# Side-chain replacements in a minibinder against a predicted ester cyclase

The target is a predicted ester cyclase from Halobacteria, possibly a single domain of that protein.

Target sequence: MIIPENERLVRDFVADVLNDKRYDAITEYCHEDVVMHRPGDVDEVGLDAYIEHYRHLHRAFPDFHATIEDALADGDRVGLRLALTGTHEGELLGRAPTGTSVSFSAQIIYRLSDGRIAEEWHESDRLGLLRQLSAL

Starting minibinder sequence: NKKKKRKLRAFLAMLKQMLAQLQAKLKALEAEADGDGGGSDKLQAKIKRAREDIQIVRNFIKEVKEKLQELDDEDNQ

Predicted structure:
């Protein structure tokens, strides 16, 4: 089966950036004014914001790993269902590390333009994550 | 501290929205139980979970507010 080019690009982005922590690669995968949408939050725009998001994530969870459970591509959109894991070993949004291993799901829709990520819409099991961090 | 506080304020806003949604869910569940003569065991379990979730979120809100105050104190020294 031939994987659509946009899906391949997004799969490579997950591997290089989310899992291998190659922040310099973000400038290769994303448009300069890439937009990150988060539910109930102000959109974040630009490469610096995207880089800082992943730096913060990986500081909190140095062993962070994203496994692609499903991927679908249609036109300029790629949708992923992700299984996320990590151990809370660094500061997370002001909270000192708890040592807790967490596992939760996320779904992301990416919009690509000219072979680069232009936008993403992220949904994750935030309450589930908070429950796991509070189980100490 | 400016960037750290911005992220914490965004997180706090998300937590408050989550709390409001959980409180609305609990109110609806309690109303359903009243109309159903106390409700089923399944409905009572949902009420218990909602109350637990509310407490978890309240605890995170308190923690974030305390951290924001600490950062404000550092900036004023």
């Amino acid at each position: 089966m031939i994987i659509p080019e946009n899906e391949r690009l997004v799969r490579d982005f997950v591997a290089d950036v989310l899992n291998d922590k190659r922040y310099d690669a973000i400038t290769e995968y994303c448009h300069e004014d890439v937009v990150m949408h988060r539910p109930g939050d102000v959109d974040e725009v630009g490469l610096d914001a995207y880089i800082e998001h992943y730096r913060h994530l990986h500081r909190a969870f140095p062993d962070f790993h994203a496994t692609i459970e499903d991927a679908l591509a249609d036109g300029d959109r790629v949708g992923l269902r992700l299984a996320l894991t990590g151990t809370h070993e660094g500061e997370l949004l002001g909270r000192a590390p708890t040592g807790t291993s967490v596992s939760f799901s996320a779904q992301i829709i990416y919009r690509l333009s000219d072979g680069r990520i232009a936008e993403e819409w992220h949904e994750s099991d935030r309450l589930g994550l908070l429950r796991q961090l509070s189980a100490l | 501290n400016k960037k750290k506080k911005r992220k914490l304020r965004a997180f706090l806003a998300m937590l408050k929205q989550m709390l409001a949604q959980l409180q609305a869910k609990l109110k609806a569940l309690e109303a359903e139980a009243d109309g159903d003569g106390g409700g089923s065991d399944k409905l009572q379990a949902k009420i218990k979970r909602a109350r637990e979730d509310i407490q978890i979120v309240r605890n995170f809100i308190k923690e974030v507010k305390e951290k924001l105050q600490e950062l404000d104190d550092e900036d004023n020294q």

Every structure and every change in binding described here comes from computation, and none has been measured.

## 1. R9K

With R9K, predicted binding is essentially unaffected. Position 9 lies in the binder's first helix, where neither arginine nor lysine makes steady contact with the target, so the replacement only trades one long cation for another. The starting design remains the parent sequence, the best so far and the basis for the next variant.

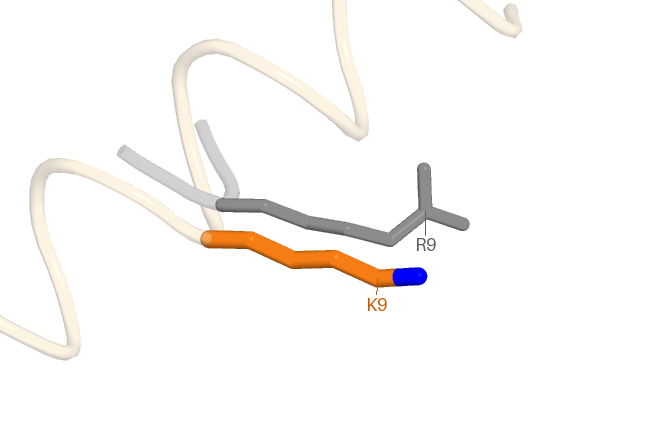
R9K with no target residue near enough to draw; close-ups show the old side chain in gray, the new one in orange and target residues in blue. Only one of the repeated predictions is pictured each time, with dashes for its possible hydrogen bonds; some don't hold up in repeat predictions, and the text doesn't count them.

## 2. K3E + E63G + K67R

K3E + E63G + K67R is predicted to be strongly unfavorable for binding. In the binder's second helix, Gly63 gives up the salt bridge that Glu63 makes to target Arg95. Arg67 keeps the lysine's contact with target Gly94 and adds a salt bridge to Glu91 in the same loop.

In the first helix, Lys3 has no steady partner, whereas Glu3 grazes target Glu52. Bringing two acids together may be costly, but this variant cannot separate the three replacements. The parent sequence stays.

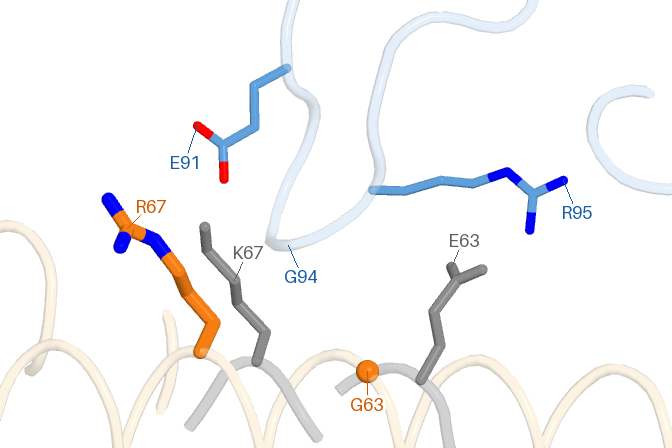
K67R and E63G beside target Glu91, Gly94 and Arg95.

## 3. L8E + F11M + E63Q

In the L8E + F11M + E63Q variant, predicted recognition of the target is far poorer than in the parent sequence. Binder Leu8 and Phe11 both rest against Leu93 in the target's loop. Met11 preserves that contact, but Glu8 only brushes Leu93 and Gly94. Neutral Gln63 also just skims those residues and has no salt bridge to target Arg95.

The binder shifts on the target, perhaps because its hold on the loop changes from both helices at once. None of these replacements is kept.

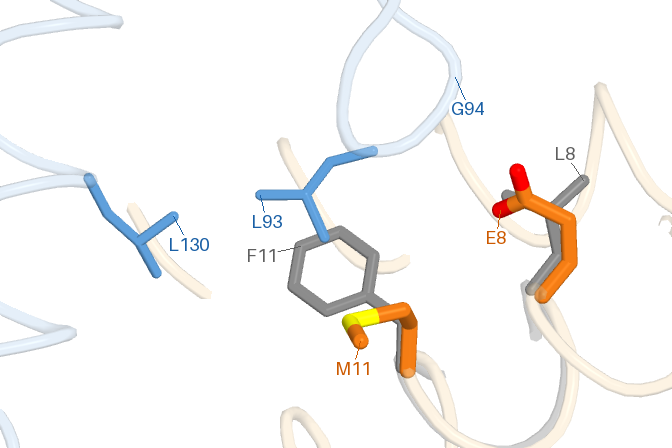
F11M and L8E with target Leu93, Gly94 and Leu130.

## 4. A10P + F11W + Q17N

For the A10P + F11W + Q17N variant, modelled binding to the target deteriorates. The larger Trp11 reaches target Leu130 as well as Leu93, while binder Lys67 loses contact with target Gly94. Pro10 and Asn17, like the residues they replace, make only glancing contacts around target Gly40 and Asp41.

Proline lacks the backbone NH needed for helical hydrogen bonding, so Pro10 may disturb the first helix, although its effect is not isolated. The parent sequence is unchanged.

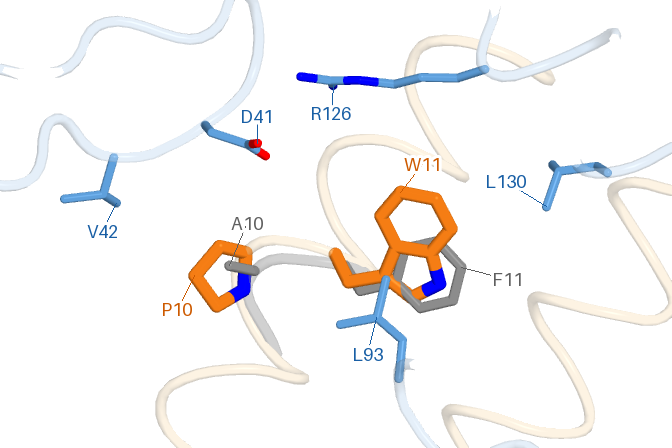
F11W and A10P with target Asp41, Val42, Leu93, Arg126 and Leu130.

## 5. F11E

For F11E, the model expects binding to rise. Glu11 still lies against target Leu93, which a glutamate can do with the nonpolar stem of its side chain. The new contacts appear elsewhere along the binder's first helix: Lys7 meets target His56, Gln17 hydrogen-bonds to the backbone of target Gly40, and Leu22 settles against target Leu127.

A plausible reading is that exchanging the bulky ring for a slimmer acidic side chain lets the whole helix seat better. This variant becomes the parent sequence.

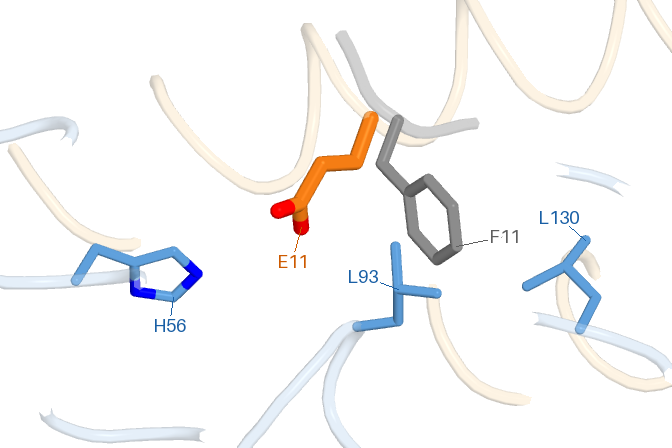
F11E with target His56, Leu93 and Leu130.

## 6. L22N + D53Y + F60V

With L22N + D53Y + F60V, predicted binding suffers severely. The variant cannot be placed reliably on the target, so only the parent's contacts offer clues. There, binder Leu22 and Asp53 both touch target Leu127, and Asp53 forms a salt bridge with target Arg131. Binder Phe60 sits among target Leu93, Arg95, Leu130 and Leu133.

Asparagine is more polar than leucine, tyrosine lacks the aspartate's charge, and valine is much smaller than phenylalanine. Any of these could contribute, and all are discarded.

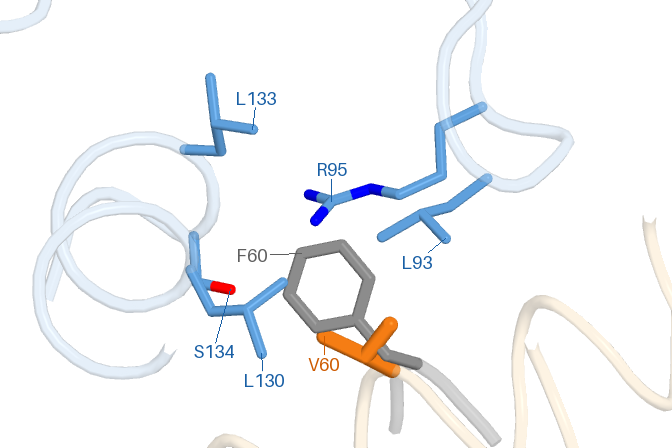
F60V with target Leu93, Arg95, Leu130, Leu133 and Ser134.

## 7. K7F + E11D + D53E

K7F + E11D + D53E has no clear effect on computed binding. Phe7 keeps the contact with target His56 and extends to Glu52, while binder Lys3 gains a salt bridge to that same glutamate. Asp11 still touches target Leu93, and Glu53 retains both the contact with target Leu127 and the salt bridge to Arg131.

Both acidic positions seem to tolerate a change in length. The added contacts bring no net benefit, so the parent sequence stands.

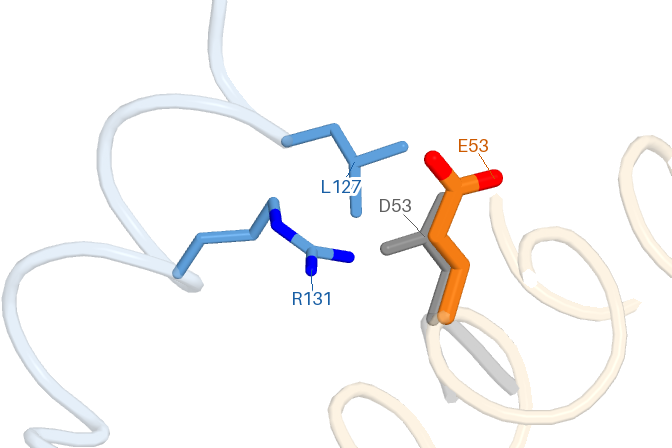
D53E with target Leu127 and Arg131.

## 8. E11H + I56E + E63L

In the E11H + I56E + E63L variant, recognition of the target is predicted to be much poorer than in the parent sequence. No dependable bound arrangement emerges.

In the parent, binder Ile56 lies against Leu130, Arg131 and Ser134 on a target helix, and a glutamate there might have to bury its charge beside the leucine. His11 returns a ring to the position next to target Leu93, and Leu63 cannot form a salt bridge with target Arg95. The individual costs are unknown, and the variant is set aside.

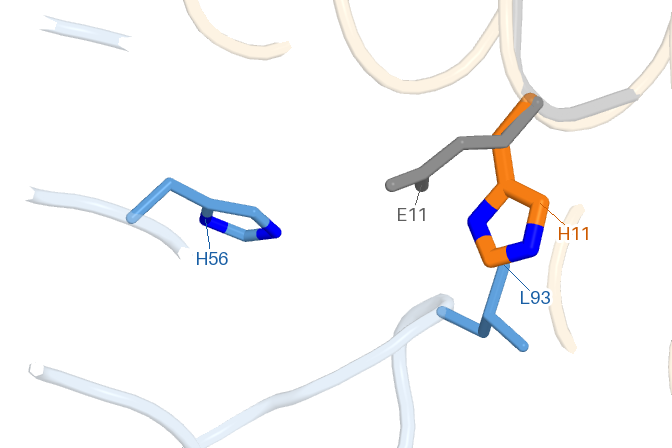
E11H, with the variant overlaid on the parent's pose, near target His56 and Leu93.

## 9. R49E + F60I + E63F

For the R49E + F60I + E63F variant, modelled binding to the target falls sharply. Some changes look attractive: Glu49 turns a like-charge encounter with target Arg131 into a salt bridge, and binder Glu11 gains one with target Arg126.

However, Ile60 retains only target Leu130 from the group that surrounds Phe60. Phe63 lies on target Gly94 and Arg95 without the former charge pairing, and binder Lys67 leaves Gly94. The new salt bridges apparently cannot offset the losses, among which the packing at position 60 is a likely factor. The parent sequence is retained.

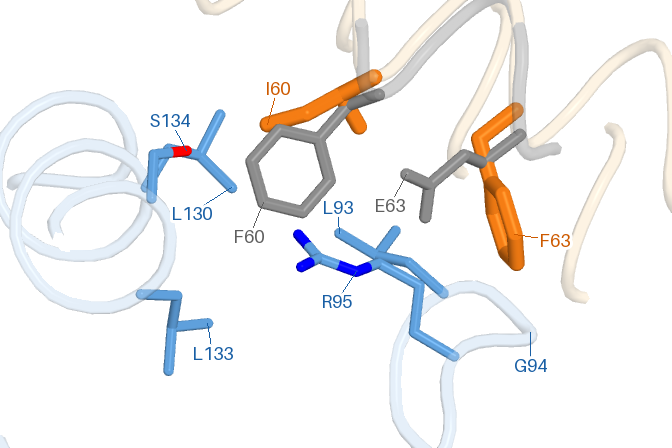
F60I and E63F with target Leu93, Gly94, Arg95, Leu130, Leu133 and Ser134.

## 10. I56W + V57L + F60H

For I56W + V57L + F60H, the model expects binding to fall steeply. It finds no convincing placement for the binder.

In the parent, all three positions face target Leu130, though Val57 touches it only lightly. Trp56 adds considerable bulk, Leu57 adds a little more, and His60 brings a smaller, polar ring to a largely hydrophobic site. Crowding and a poorer chemical match are both possible explanations. Nothing is carried forward.

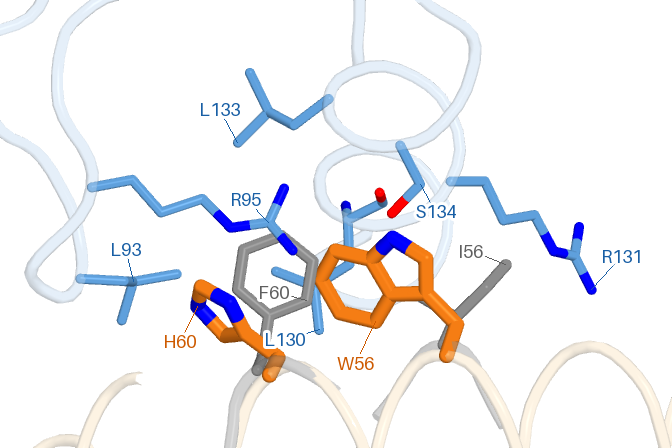
F60H and I56W, with the variant overlaid on the parent's pose, near target Leu93, Arg95, Leu130, Arg131, Leu133 and Ser134.

## 11. E11D

With E11D alone, predicted binding is about the same. Aspartate is one methylene shorter than glutamate but keeps the charge and the contact with target Leu93. The exact reach of this acid therefore seems to matter little. The parent sequence keeps Glu11.

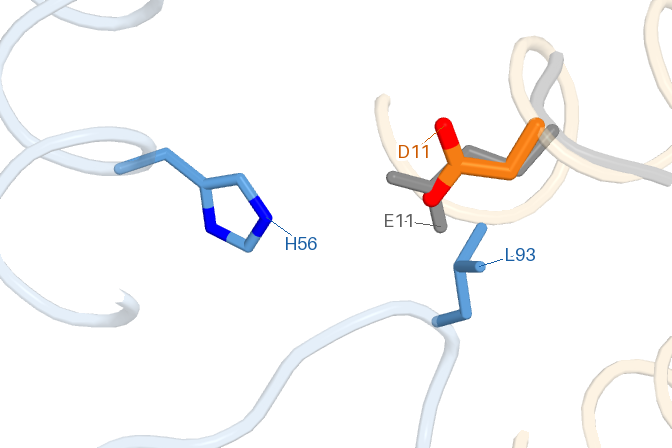
E11D with target His56 and Leu93.

## 12. F60Y

F60Y is computed to be highly unfavorable for binding. Tyr60 still contacts target Leu93, Arg95 and Leu130, and even hydrogen-bonds to Arg95. Yet it loses target Leu133, and binder Lys67 comes away from target Gly94.

The only chemical difference is a hydroxyl group, which suggests a closely fitted site where accommodating an extra polar atom costs more than its hydrogen bond returns. Phe60 stays.

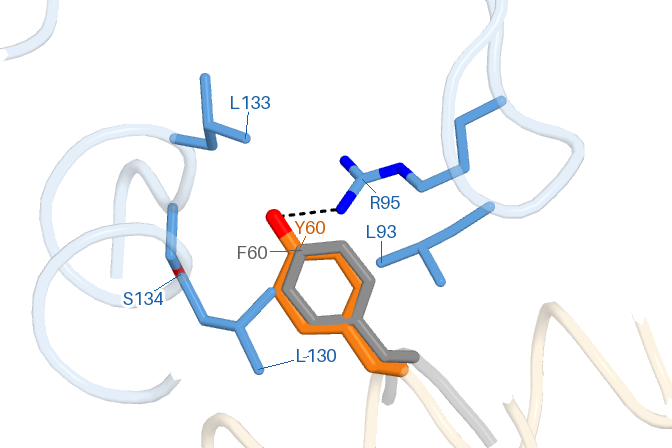
F60Y with target Leu93, Arg95, Leu130, Leu133 and Ser134.

## 13. F60L

In the F60L variant, modelled recognition of the target is far weaker than in the parent sequence. Leu60 reaches target Arg95 and Leu130 but misses Leu93 and Leu133. The loss spreads along the binder's second helix, where Ile56, Glu63 and Lys67 stop packing against target Leu130, Arg95 and Gly94, respectively.

Hydrophobicity alone appears insufficient. The flat phenyl ring probably bridges the target's loop and helix in a way that also positions its neighbors. The parent sequence again keeps Phe60.

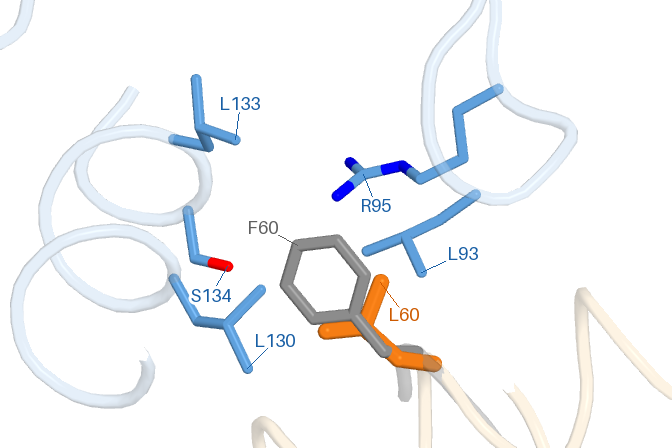
F60L with target Leu93, Arg95, Leu130, Leu133 and Ser134.

## 14. K7I + E63G + K67R

For the K7I + E63G + K67R variant, predicted binding to the target improves. Ile7 rests on target Glu52 as well as His56. Gly63 gives up the packing and salt bridge with target Arg95, while Arg67 lies along target Glu91 and Gly94 and forms a salt bridge with Glu91. Binder Glu11 gains a hydrogen bond to the backbone of target Leu93, and binder Leu15 now touches that leucine.

E63G + K67R also appears in variant 2, where the prediction is far worse. Here the pair accompanies Lys3, Ile7 and Glu11 instead of Glu3, Lys7 and Phe11, so context evidently matters and no single replacement can take the credit. All three enter the parent sequence.

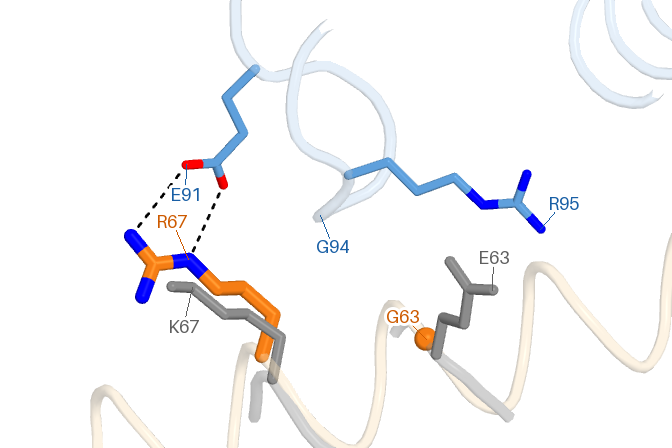
K67R and E63G with target Glu91, Gly94 and Arg95.

## 15. R6V

For R6V, the model expects binding to hold roughly level. Binder Arg6 only grazes target Glu44 and Ala49, and the shorter Val6 has no steady partner. Losing such marginal contacts seems to cost little, as expected at the rim of an interface. The parent sequence keeps Arg6.

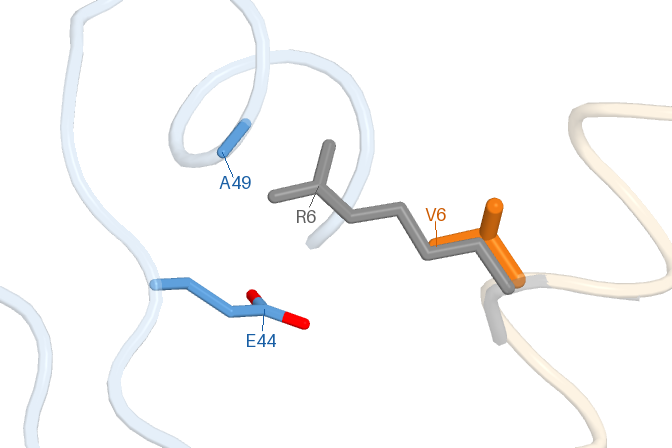
R6V with target Glu44 and Ala49.

## 16. R49Q + R58K + V64T

With R49Q + R58K + V64T, predicted binding is little changed. Gln49 lies against target Arg131 and removes the like-charge pairing of Arg49. Binder position 58 has no steady target contact with either side chain. Thr64 trades the valine's packing against target Leu93 for a hydrogen bond to its backbone.

These effects may each be small or may cancel one another. The replacements are not adopted.

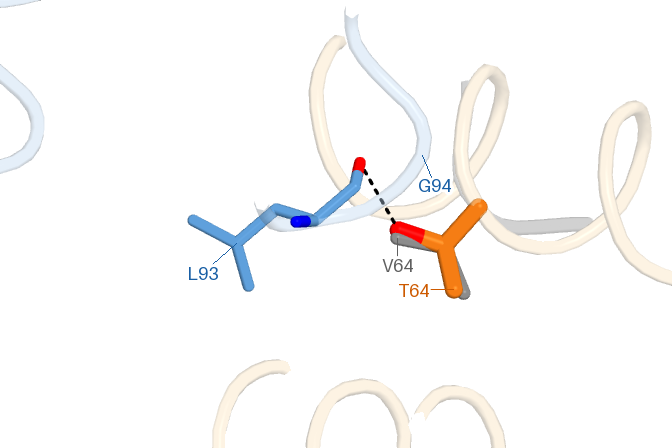
V64T with target Leu93 and Gly94.

## 17. R6H

R6H has no appreciable effect on modelled binding. His6 rests against Glu44 on a target strand and hydrogen-bonds to it, a closer association than Arg6 achieves. An exposed hydrogen bond competes with water, which may explain why it adds so little. The parent sequence is unchanged.

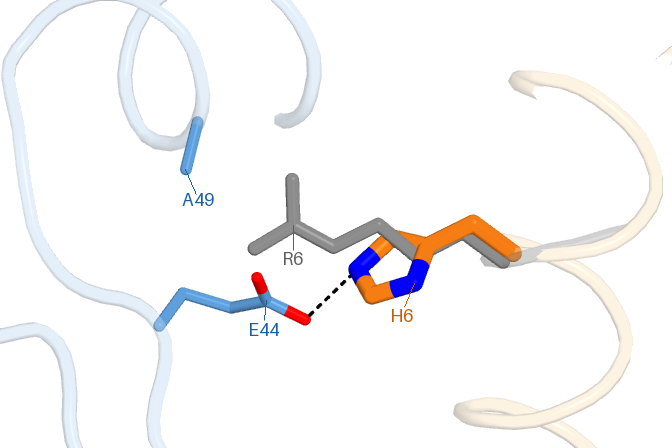
R6H with target Glu44 and Ala49.

## The resulting design

The best design overall is variant 14, which differs from the start by K7I + F11E + E63G + K67R. It is predicted to bind far better than the starting minibinder, and its interface is modelled with confidence.

Final sequence: NKKKKRILRAELAMLKQMLAQLQAKLKALEAEADGDGGGSDKLQAKIKRAREDIQIVRNFIKGVKERLQELDDEDNQ

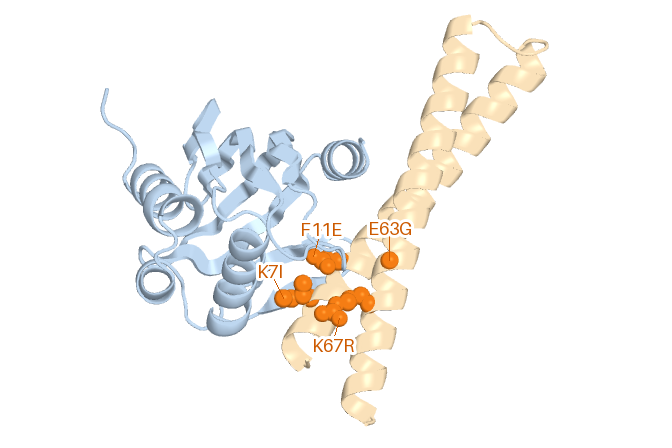
The whole final complex, with the target in pale blue, the binder in pale orange and the side chains that differ from the start as orange spheres.

## What this target wants from a binder

The predictions favor a hydrophobic center built on binder Phe60, which spans Leu93 and Arg95 in the target's loop and Leu130 and Leu133 in its helix. Tyrosine and leucine each fare far worse there on their own, as do the combinations containing valine, isoleucine or histidine. Around it, binder Met14, Met18, Leu22 and Ile56 cover the target helix from Arg126 to Ser134, while Leu15 and Val64 flank target Leu93. Most of these supporting residues are not varied, so the case for nonpolar side chains rests mainly on their modelled contacts.

At binder position 11, the predictions favor an acid over the original phenylalanine, with aspartate about as good as glutamate. In the final model, Glu11 hydrogen-bonds to target His56 and the backbone of Leu93, and binder Gln17 bonds to the backbone of target Gly40. An acid of either length at binder position 53 pairs with target Arg131. Ile7 against target Glu52 and His56, Gly63, and Arg67 paired with target Glu91 are favored as a set alongside Glu11.

The predictions argue most clearly against altering Phe60. More tentatively, since the evidence comes from combined replacements, they disfavor charge or bulk at binder position 56, proline within the first helix, and an acid at position 3 facing target Glu52. The replacements tried at binder positions 6, 9 and 58 make little difference, and new salt bridges or hydrogen bonds are not predicted to compensate for lost packing at the center.